Nanobody variants against the FAS1 domain of ig-h3

The target is the FAS1 domain of bovine transforming growth factor-beta-induced protein ig-h3: TNNIQQIIEIEDTFETLRAAVAASGLNTLLEGDGQYTLLAPTNEAFEKIPAETLNRILGDPEALRDLLNNHILKSAMCAEAIVAGLSLETLEGTTLEVGCSGDMLTINGKPIISNKDVLATNGVIHFIDELL

The starting nanobody, numbered sequentially rather than by an antibody scheme: QWQLVESGGGLVQAGGSLRLSCTASGFTFIIANLGWYRQTAGNEREWVAFIYSDGNTTYADSVEGRFTISRDNAKNTVYLQMNSLKPEDTAVYYCAAIGRLDGSRKFAFYWGQGTPVTVSS

Co-folded model of the target and the binder:
Amino acid sequence: TNNIQQIIEIEDTFETLRAAVAASGLNTLLEGDGQYTLLAPTNEAFEKIPAETLNRILGDPEALRDLLNNHILKSAMCAEAIVAGLSLETLEGTTLEVGCSGDMLTINGKPIISNKDVLATNGVIHFIDELL
Amino acid sequence: QWQLVESGGGLVQAGGSLRLSCTASGFTFIIANLGWYRQTAGNEREWVAFIYSDGNTTYADSVEGRFTISRDNAKNTVYLQMNSLKPEDTAVYYCAAIGRLDGSRKFAFYWGQGTPVTVSS
Repeated sequence: TNNIQQIIEIEDTFETLRAAVAASGLNTLLEGDGQYTLLAPTNEAFEKIPAETLNRILGDPEALRDLLNNHILKSAMCAEAIVAGLSLETLEGTTLEVGCSGDMLTINGKPIISNKDVLATNGVIHFIDELL
Repeated sequence: QWQLVESGGGLVQAGGSLRLSCTASGFTFIIANLGWYRQTAGNEREWVAFIYSDGNTTYADSVEGRFTISRDNAKNTVYLQMNSLKPEDTAVYYCAAIGRLDGSRKFAFYWGQGTPVTVSS
């Protein structure tokens, strides 16, 4: 049984994410006590960002923290609790809109990867293929 | 195989100056973004300054105007010139590198062992 930080450290698909989390300092939140939902961008999600843009973001820890807080919810929400039509508030204070695309639930129009209701001691991780 | 080795820390009186150095090996230095973080006991690590591969710099508000980050690509070294030091600057200072450091398309983040800095009042 691993916390969210431990899971992102061992998952191959989160290599860029763990670098971003370390650079922003959010690793302490994700290894701490609490109940969170992490909408975790995969390496593929980061590869969709132009390399120059991503490089600038990764060298700006405050921007990184804002970006990553836009992927964290203050409560543990399994996929079954995430239904189309919901509005979810992030740690950044922004609103994420839950919708549908065919058979898949989406967050701001971007699909949640199926079978990614990964349980952690301090929350739930869902994989996403695009940055929010 | 990669290494980041900090040096130049020590004890200094408030108002004084120190220059920290960090020598890198095991990755392609010229494409890396380099920076400095600091940490006091019991607190989260705090970024201090970053210098991009293209030479642009960014600073935390608490050090802007007092600290200067620079890089020497020929020596694979990044520096932090710390002037007008205050007791609240007391911390362990860590050198960091972020970028495509291991030859892959994925970004990695490395940091060293740290060098302690104590600023006495």

However plausible they look, all structures and binding effects here are computed predictions, not measurements.

1. Edits p.Asn33Ala and p.Ser53Leu send predicted binding sharply downward from the starting design, our first template. Binder Asn33 in CDR1 hydrogen-bonds to the backbone and side chain of target Asn55, which Ser53 in CDR2 only grazes. Alanine cannot make these bonds and leucine adds bulk, so either may explain why no reliable pose emerges.

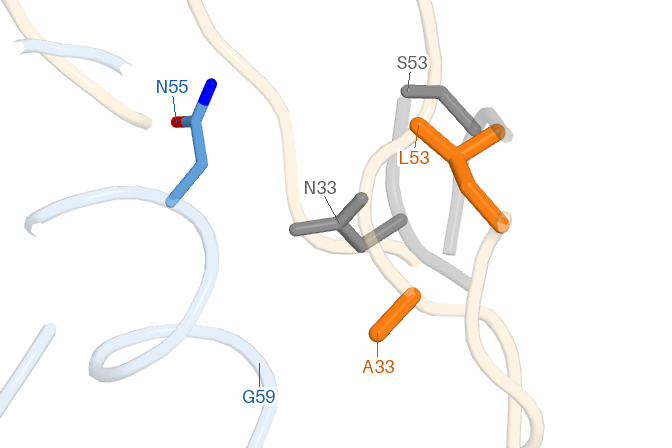
Edits p.Asn33Ala and p.Ser53Leu, with old side chains gray, new ones orange, and target Asn55 and Gly59 blue. Dashes in these pictures mark polar contacts in a single prediction; the text follows the consensus of the predictions, so the two can differ.

2. Swapped into the template, p.Tyr52Phe and p.Ala108Leu greatly impair modelled binding. Binder Tyr52 in CDR2 lies against target Arg56 and Gly59 and hydrogen-bonds to their backbone, while Ala108 in CDR3 brushes target Ala19. The variant loses a hydroxyl, gains bulk and cannot be docked with confidence; the two effects are not separated.

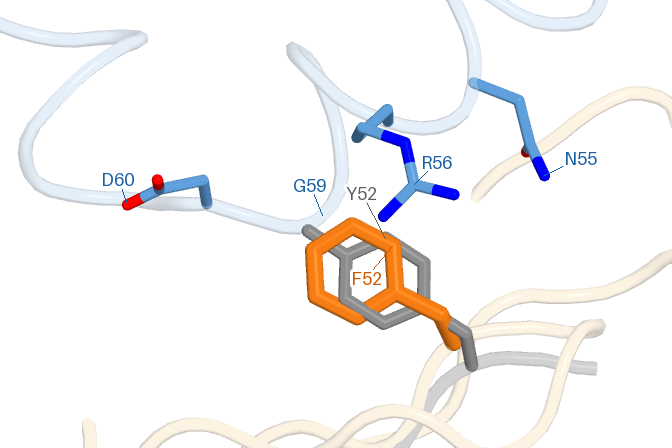
Edit p.Tyr52Phe with target Asn55, Arg56, Gly59 and Asp60.

3. In this binder, the CDR3 edits p.Arg100Tyr and p.Phe107Leu severely reduce predicted binding. Binder Arg100 hardly reaches target Ala51, whereas Phe107 rests against target Leu54, Asn55 and Leu58. Losing that ring is a plausible cause, though the variant has no dependable pose to confirm it.

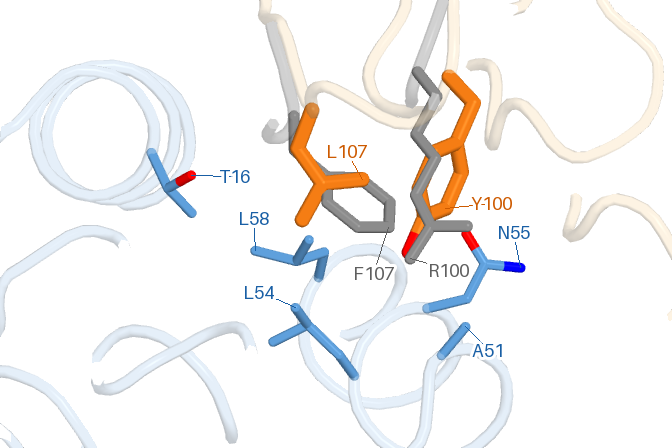
Edits p.Arg100Tyr and p.Phe107Leu with target Ala51, Leu54, Asn55 and Leu58.

4. The variant with p.Ser53Val and p.Arg100Pro shows essentially no predicted change from the template, which stays. Valine grazes target Asn55 as serine does, proline gives up a marginal contact with target Ala51, and binder Ile98 gains packing against target Ala19. Both edited positions appear peripheral.

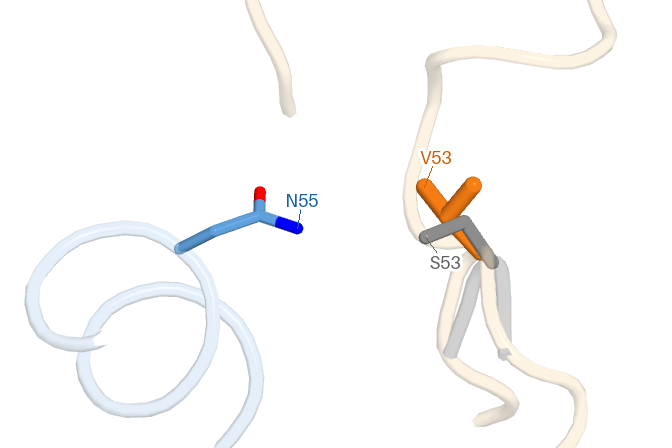
Edit p.Ser53Val with target Asn55.

5. For p.Ile98Val and p.Phe109Tyr in CDR3, the direction of computed binding is steeply downward. Binder Ile98 meets target Leu58, and Phe109 covers target Ala19, Ala22 and Ala23. No credible pose results. A shorter side chain may loosen packing, or a hydroxyl may suit the nonpolar helix face poorly.

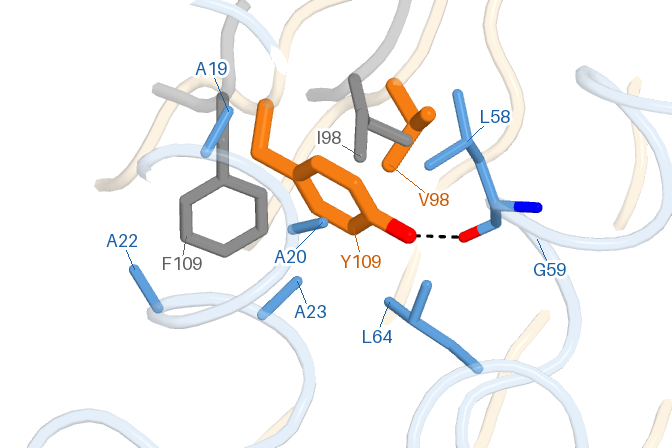
Edits p.Ile98Val and p.Phe109Tyr with target Ala19, Ala22, Ala23 and Leu58.

6. Placed in the template, p.Asp54Trp and p.Arg105Lys badly impair predicted binding. Binder Asp54 in CDR2 forms a salt bridge with target Arg56, as Arg105 in CDR3 does with target Glu47. Tryptophan replaces charge with bulk, while lysine keeps its charge but has less reach. Without a trustworthy pose, the cause stays open.

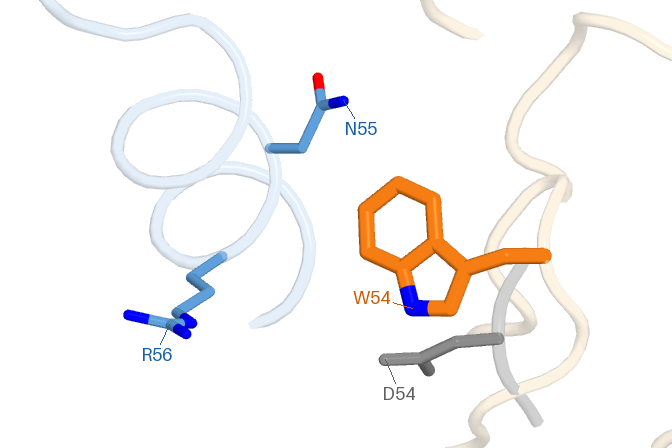
Edit p.Asp54Trp with target Asn55 and Arg56.

7. In this nanobody, p.Phe107Leu and p.Ala108Ile strongly reduce expected binding. The ring against target Leu54 and Leu58 is removed again, now with a branched side chain added near target Ala19, and docking is uncertain. This second setback suggests that binder position 107 prefers an aromatic residue, although leucine is never tested alone.

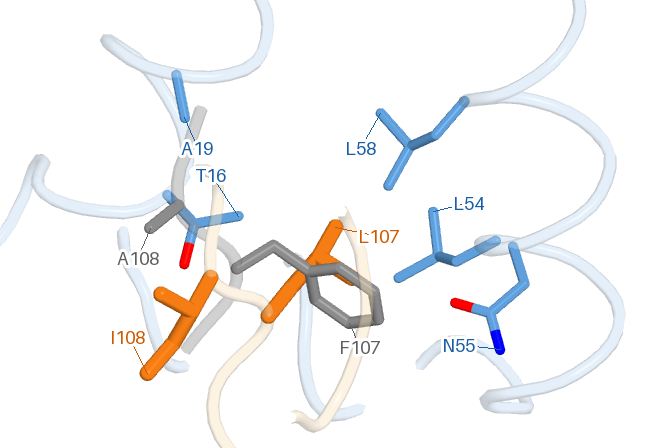
Edits p.Phe107Leu and p.Ala108Ile with target Thr16, Ala19, Leu54 and Leu58.

8. The CDR2 pair p.Phe50Gly and p.Tyr52His is predicted to be about level with the template and is not kept. Glycine loses the packing against target Gly59. Histidine still lies against target Arg56 but lacks tyrosine's hydrogen bonds to the target backbone. The contacts do not explain why these losses cost so little.

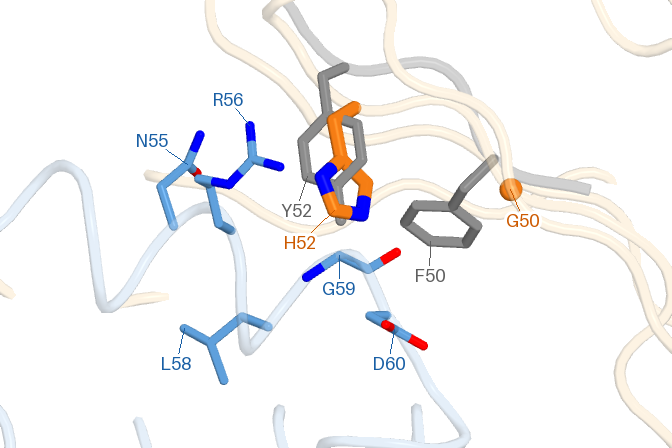
Edits p.Phe50Gly and p.Tyr52His with target Arg56, Leu58 and Gly59.

9. With p.Lys106Arg and p.Phe107Tyr in CDR3, predicted binding moves sharply upward, and this variant becomes the template. Arginine preserves the salt bridge to target Glu15 and the packing against Glu15 and Asn43. Tyrosine keeps its backbone hydrogen bond to target Thr16 and its contacts with target Leu54 and Leu58, and now leans on Thr16 instead of Asn55. Elsewhere, binder Thr58 gains a hydrogen bond to the target Gly59 backbone, and binder Ile98 reaches target Ala19. Retaining charge and ring while adjusting their shapes may seat the whole binder better, but neither edit can be credited alone.

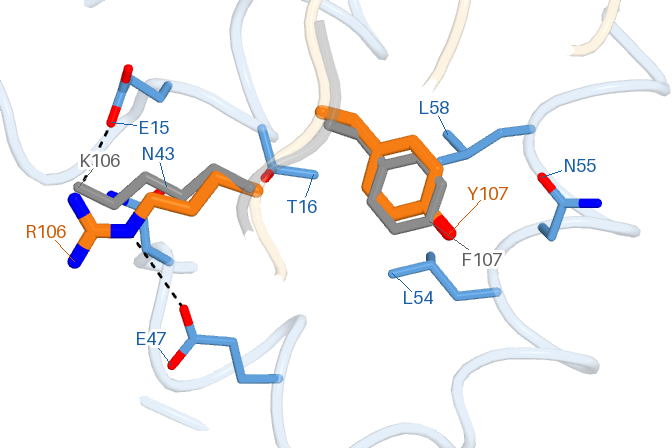
Edits p.Lys106Arg and p.Phe107Tyr with target Glu15, Thr16, Asn43, Leu54 and Leu58.

10. Swapped into this template, p.Phe50Leu and p.Arg106Tyr greatly weaken modelled binding. Leucine touches target Gly59 but not Pro61, which the template's Phe50 also reaches. Tyrosine still packs against target Glu15 and Asn43 but forms no salt bridge, and binder Thr58 loses its hydrogen bond. Packing alone may be a poor substitute for charge opposite target Glu15.

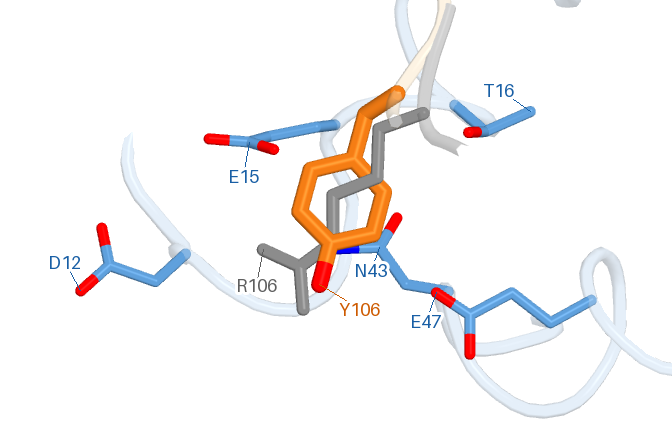
Edit p.Arg106Tyr with target Asp12, Glu15, Asn43 and Glu47.

11. In this binder, p.Asp54Asn and p.Tyr107Lys cut predicted binding severely. Asparagine removes the charge paired with target Arg56, and lysine puts a charge where a ring meets target Thr16, Leu54 and Leu58. That largely nonpolar patch probably suits lysine poorly, though no reliable pose is available to check.

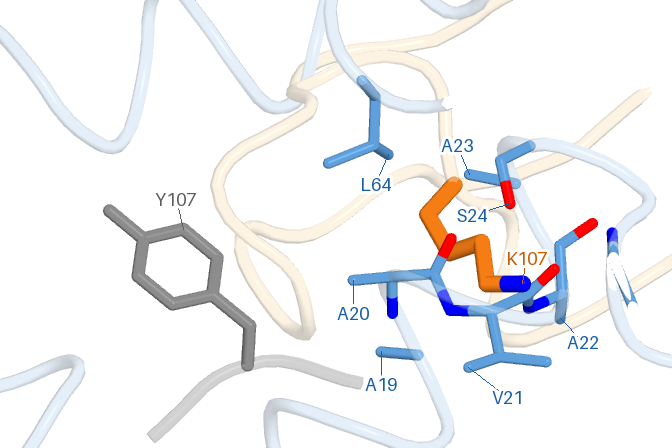
Edit p.Tyr107Lys, laid onto the template's pose, with target Ala19, Ala22, Ala23 and Leu64.

12. The variant carrying p.Tyr52Arg and p.Ile98Trp is a large computed regression from the template. Arginine brings a like charge toward target Arg56, and tryptophan may be too big where isoleucine fits against target Ala19 and Leu58. Either could account for the lack of a convincing complex.

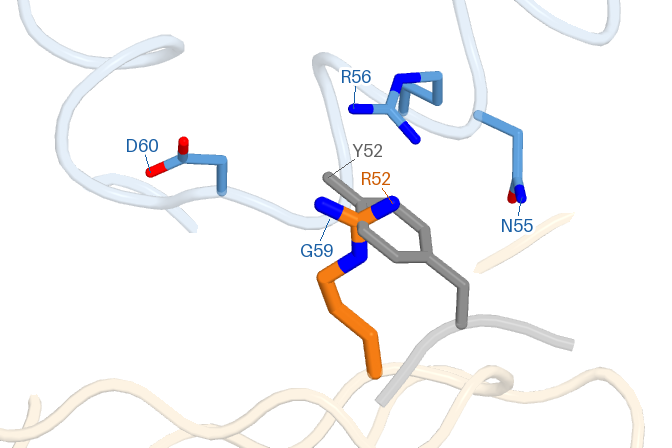
Edit p.Tyr52Arg with target Asn55, Arg56, Gly59 and Asp60.

13. For p.Asn33Asp and p.Phe50Trp, expected binding heads far downward. Aspartate lacks the amide donor that binder Asn33 can offer target Asn55, and tryptophan enlarges the ring against target Gly59 and Pro61. The binder's placement is uncertain, so lost hydrogen bonding and crowding both remain possible.

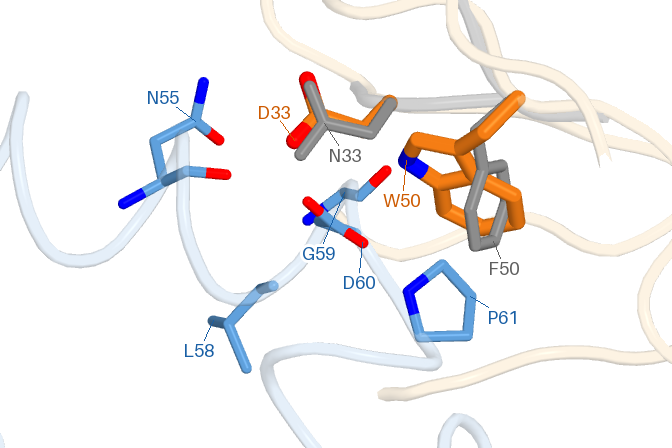
Edits p.Asn33Asp and p.Phe50Trp, laid onto the template's pose, with target Asn55, Gly59 and Pro61.

14. Introduced into the template, p.Ile31Asp and p.Thr58Asn boost predicted binding, and both are carried forward. Binder position 31 in CDR1 has no lasting target contact before or after. In CDR2, Asn58 hydrogen-bonds to the target Gly59 backbone just as threonine does. These contacts leave the gain unexplained.

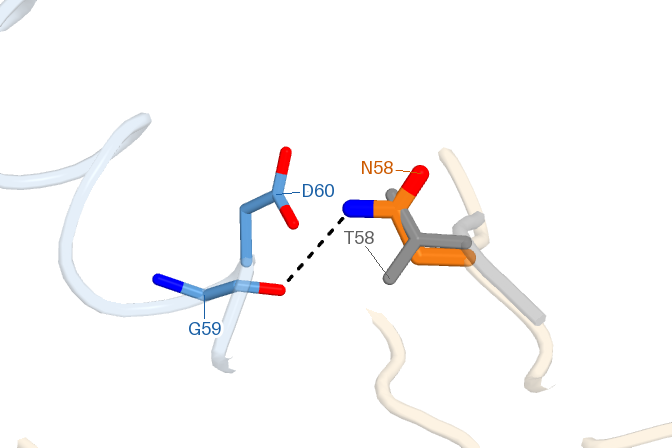
Edit p.Thr58Asn with target Gly59 and Asp60.

15. In the updated template, p.Tyr52Phe and p.Asp54Asn reduce modelled binding. Phenylalanine still rests on target Arg56 and Gly59 but loses the hydrogen bonds to their backbone, and asparagine gives up the salt bridge to Arg56. Since variant 8 tolerates losing those hydrogen bonds, the missing charge may matter more.

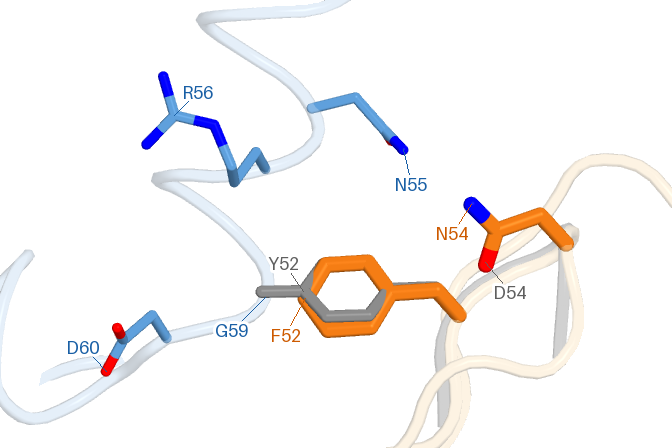
Edits p.Tyr52Phe and p.Asp54Asn with target Arg56 and Gly59.

16. The pair p.Asn33Tyr and p.Phe109Val marks a major predicted regression from the template. A large ring replaces the compact amide bonded to target Asn55, while a small side chain replaces the ring over target Ala19, Ala22 and Ala23. No dependable pose emerges, perhaps because one site is overfilled or the other underfilled.

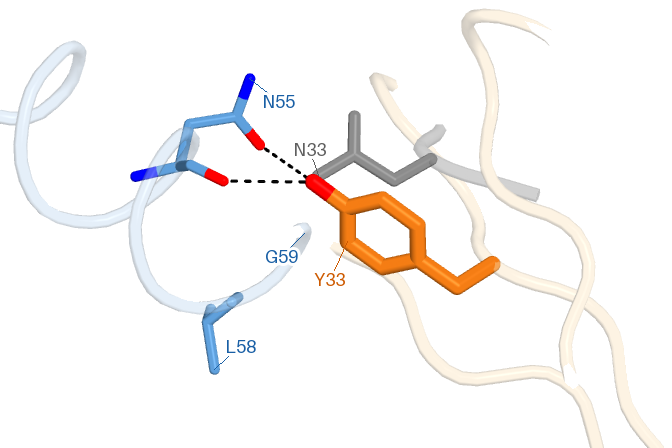
Edit p.Asn33Tyr with target Asn55, Leu58 and Gly59.

17. With p.Asn33Asp and p.Asn58Met, computed binding turns steeply downward. The binder loses the amides that hydrogen-bond to target Asn55 and Gly59, and cannot be placed confidently. Every variant that replaces binder Asn33 fares this way, suggesting that its amide matters, though each carries a second edit.

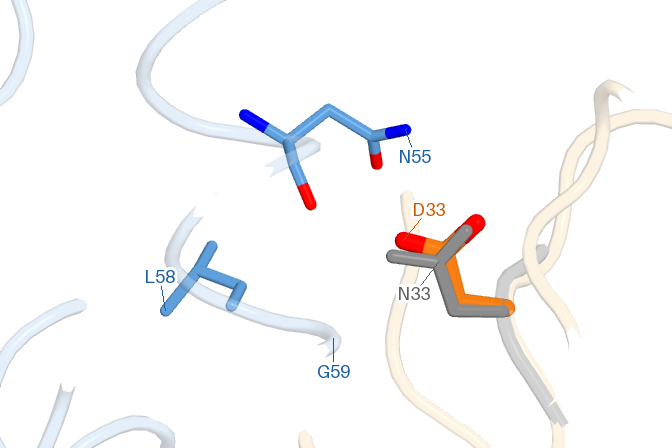
Edit p.Asn33Asp, laid onto the template's pose, with target Asn55, Leu58 and Gly59.

The best design is variant 14, carrying p.Ile31Asp, p.Thr58Asn, p.Lys106Arg and p.Phe107Tyr. Its predicted binding is far better than the starting design's, and its interface is modelled with moderate confidence.

Its sequence: QWQLVESGGGLVQAGGSLRLSCTASGFTFIDANLGWYRQTAGNEREWVAFIYSDGNTNYADSVEGRFTISRDNAKNTVYLQMNSLKPEDTAVYYCAAIGRLDGSRRYAFYWGQGTPVTVSS

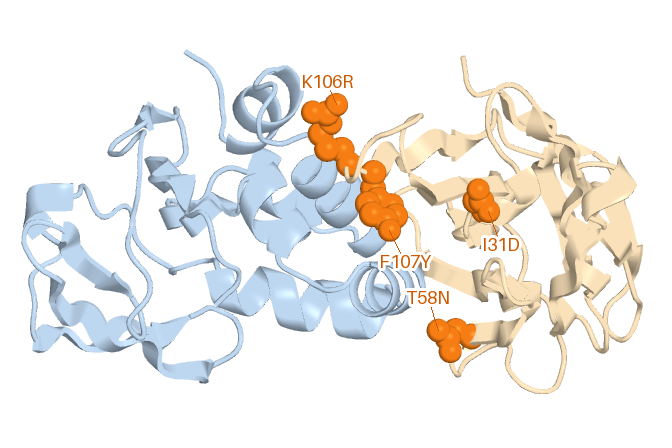
The final complex, with the target pale blue, the binder pale orange and side chains that differ from the start as orange spheres.

Against this target, the predictions favor a CDR3 that covers nonpolar helix surfaces: Tyr107 on target Thr16, Leu54 and Leu58, Phe109 on target Ala19, Ala22 and Ala23, and Ile98 on target Ala19 and Leu58. They also favor complementary charges, with binder Arg106 opposite target Glu15, binder Asp54 opposite target Arg56, and binder Arg105 beside target Glu47, whose backbone it hydrogen-bonds in the final model.

Compact amides suit binder positions 33 and 58, which bond to target Asn55 and Gly59 respectively. Binder Phe50 and Tyr52 cover the region around target Gly59, though one joint replacement is tolerated. The unedited framework adds Tyr37 on target Ala23, Glu44 on target Thr28, and Trp47 on target Pro61 and Glu62.

The predictions disfavor removing the binder's rings at 107 or 109, neutralizing 54 or 106, replacing Asn33, and adding bulk at 98 or 108. Because all edits come in pairs, each single-position preference remains an inference.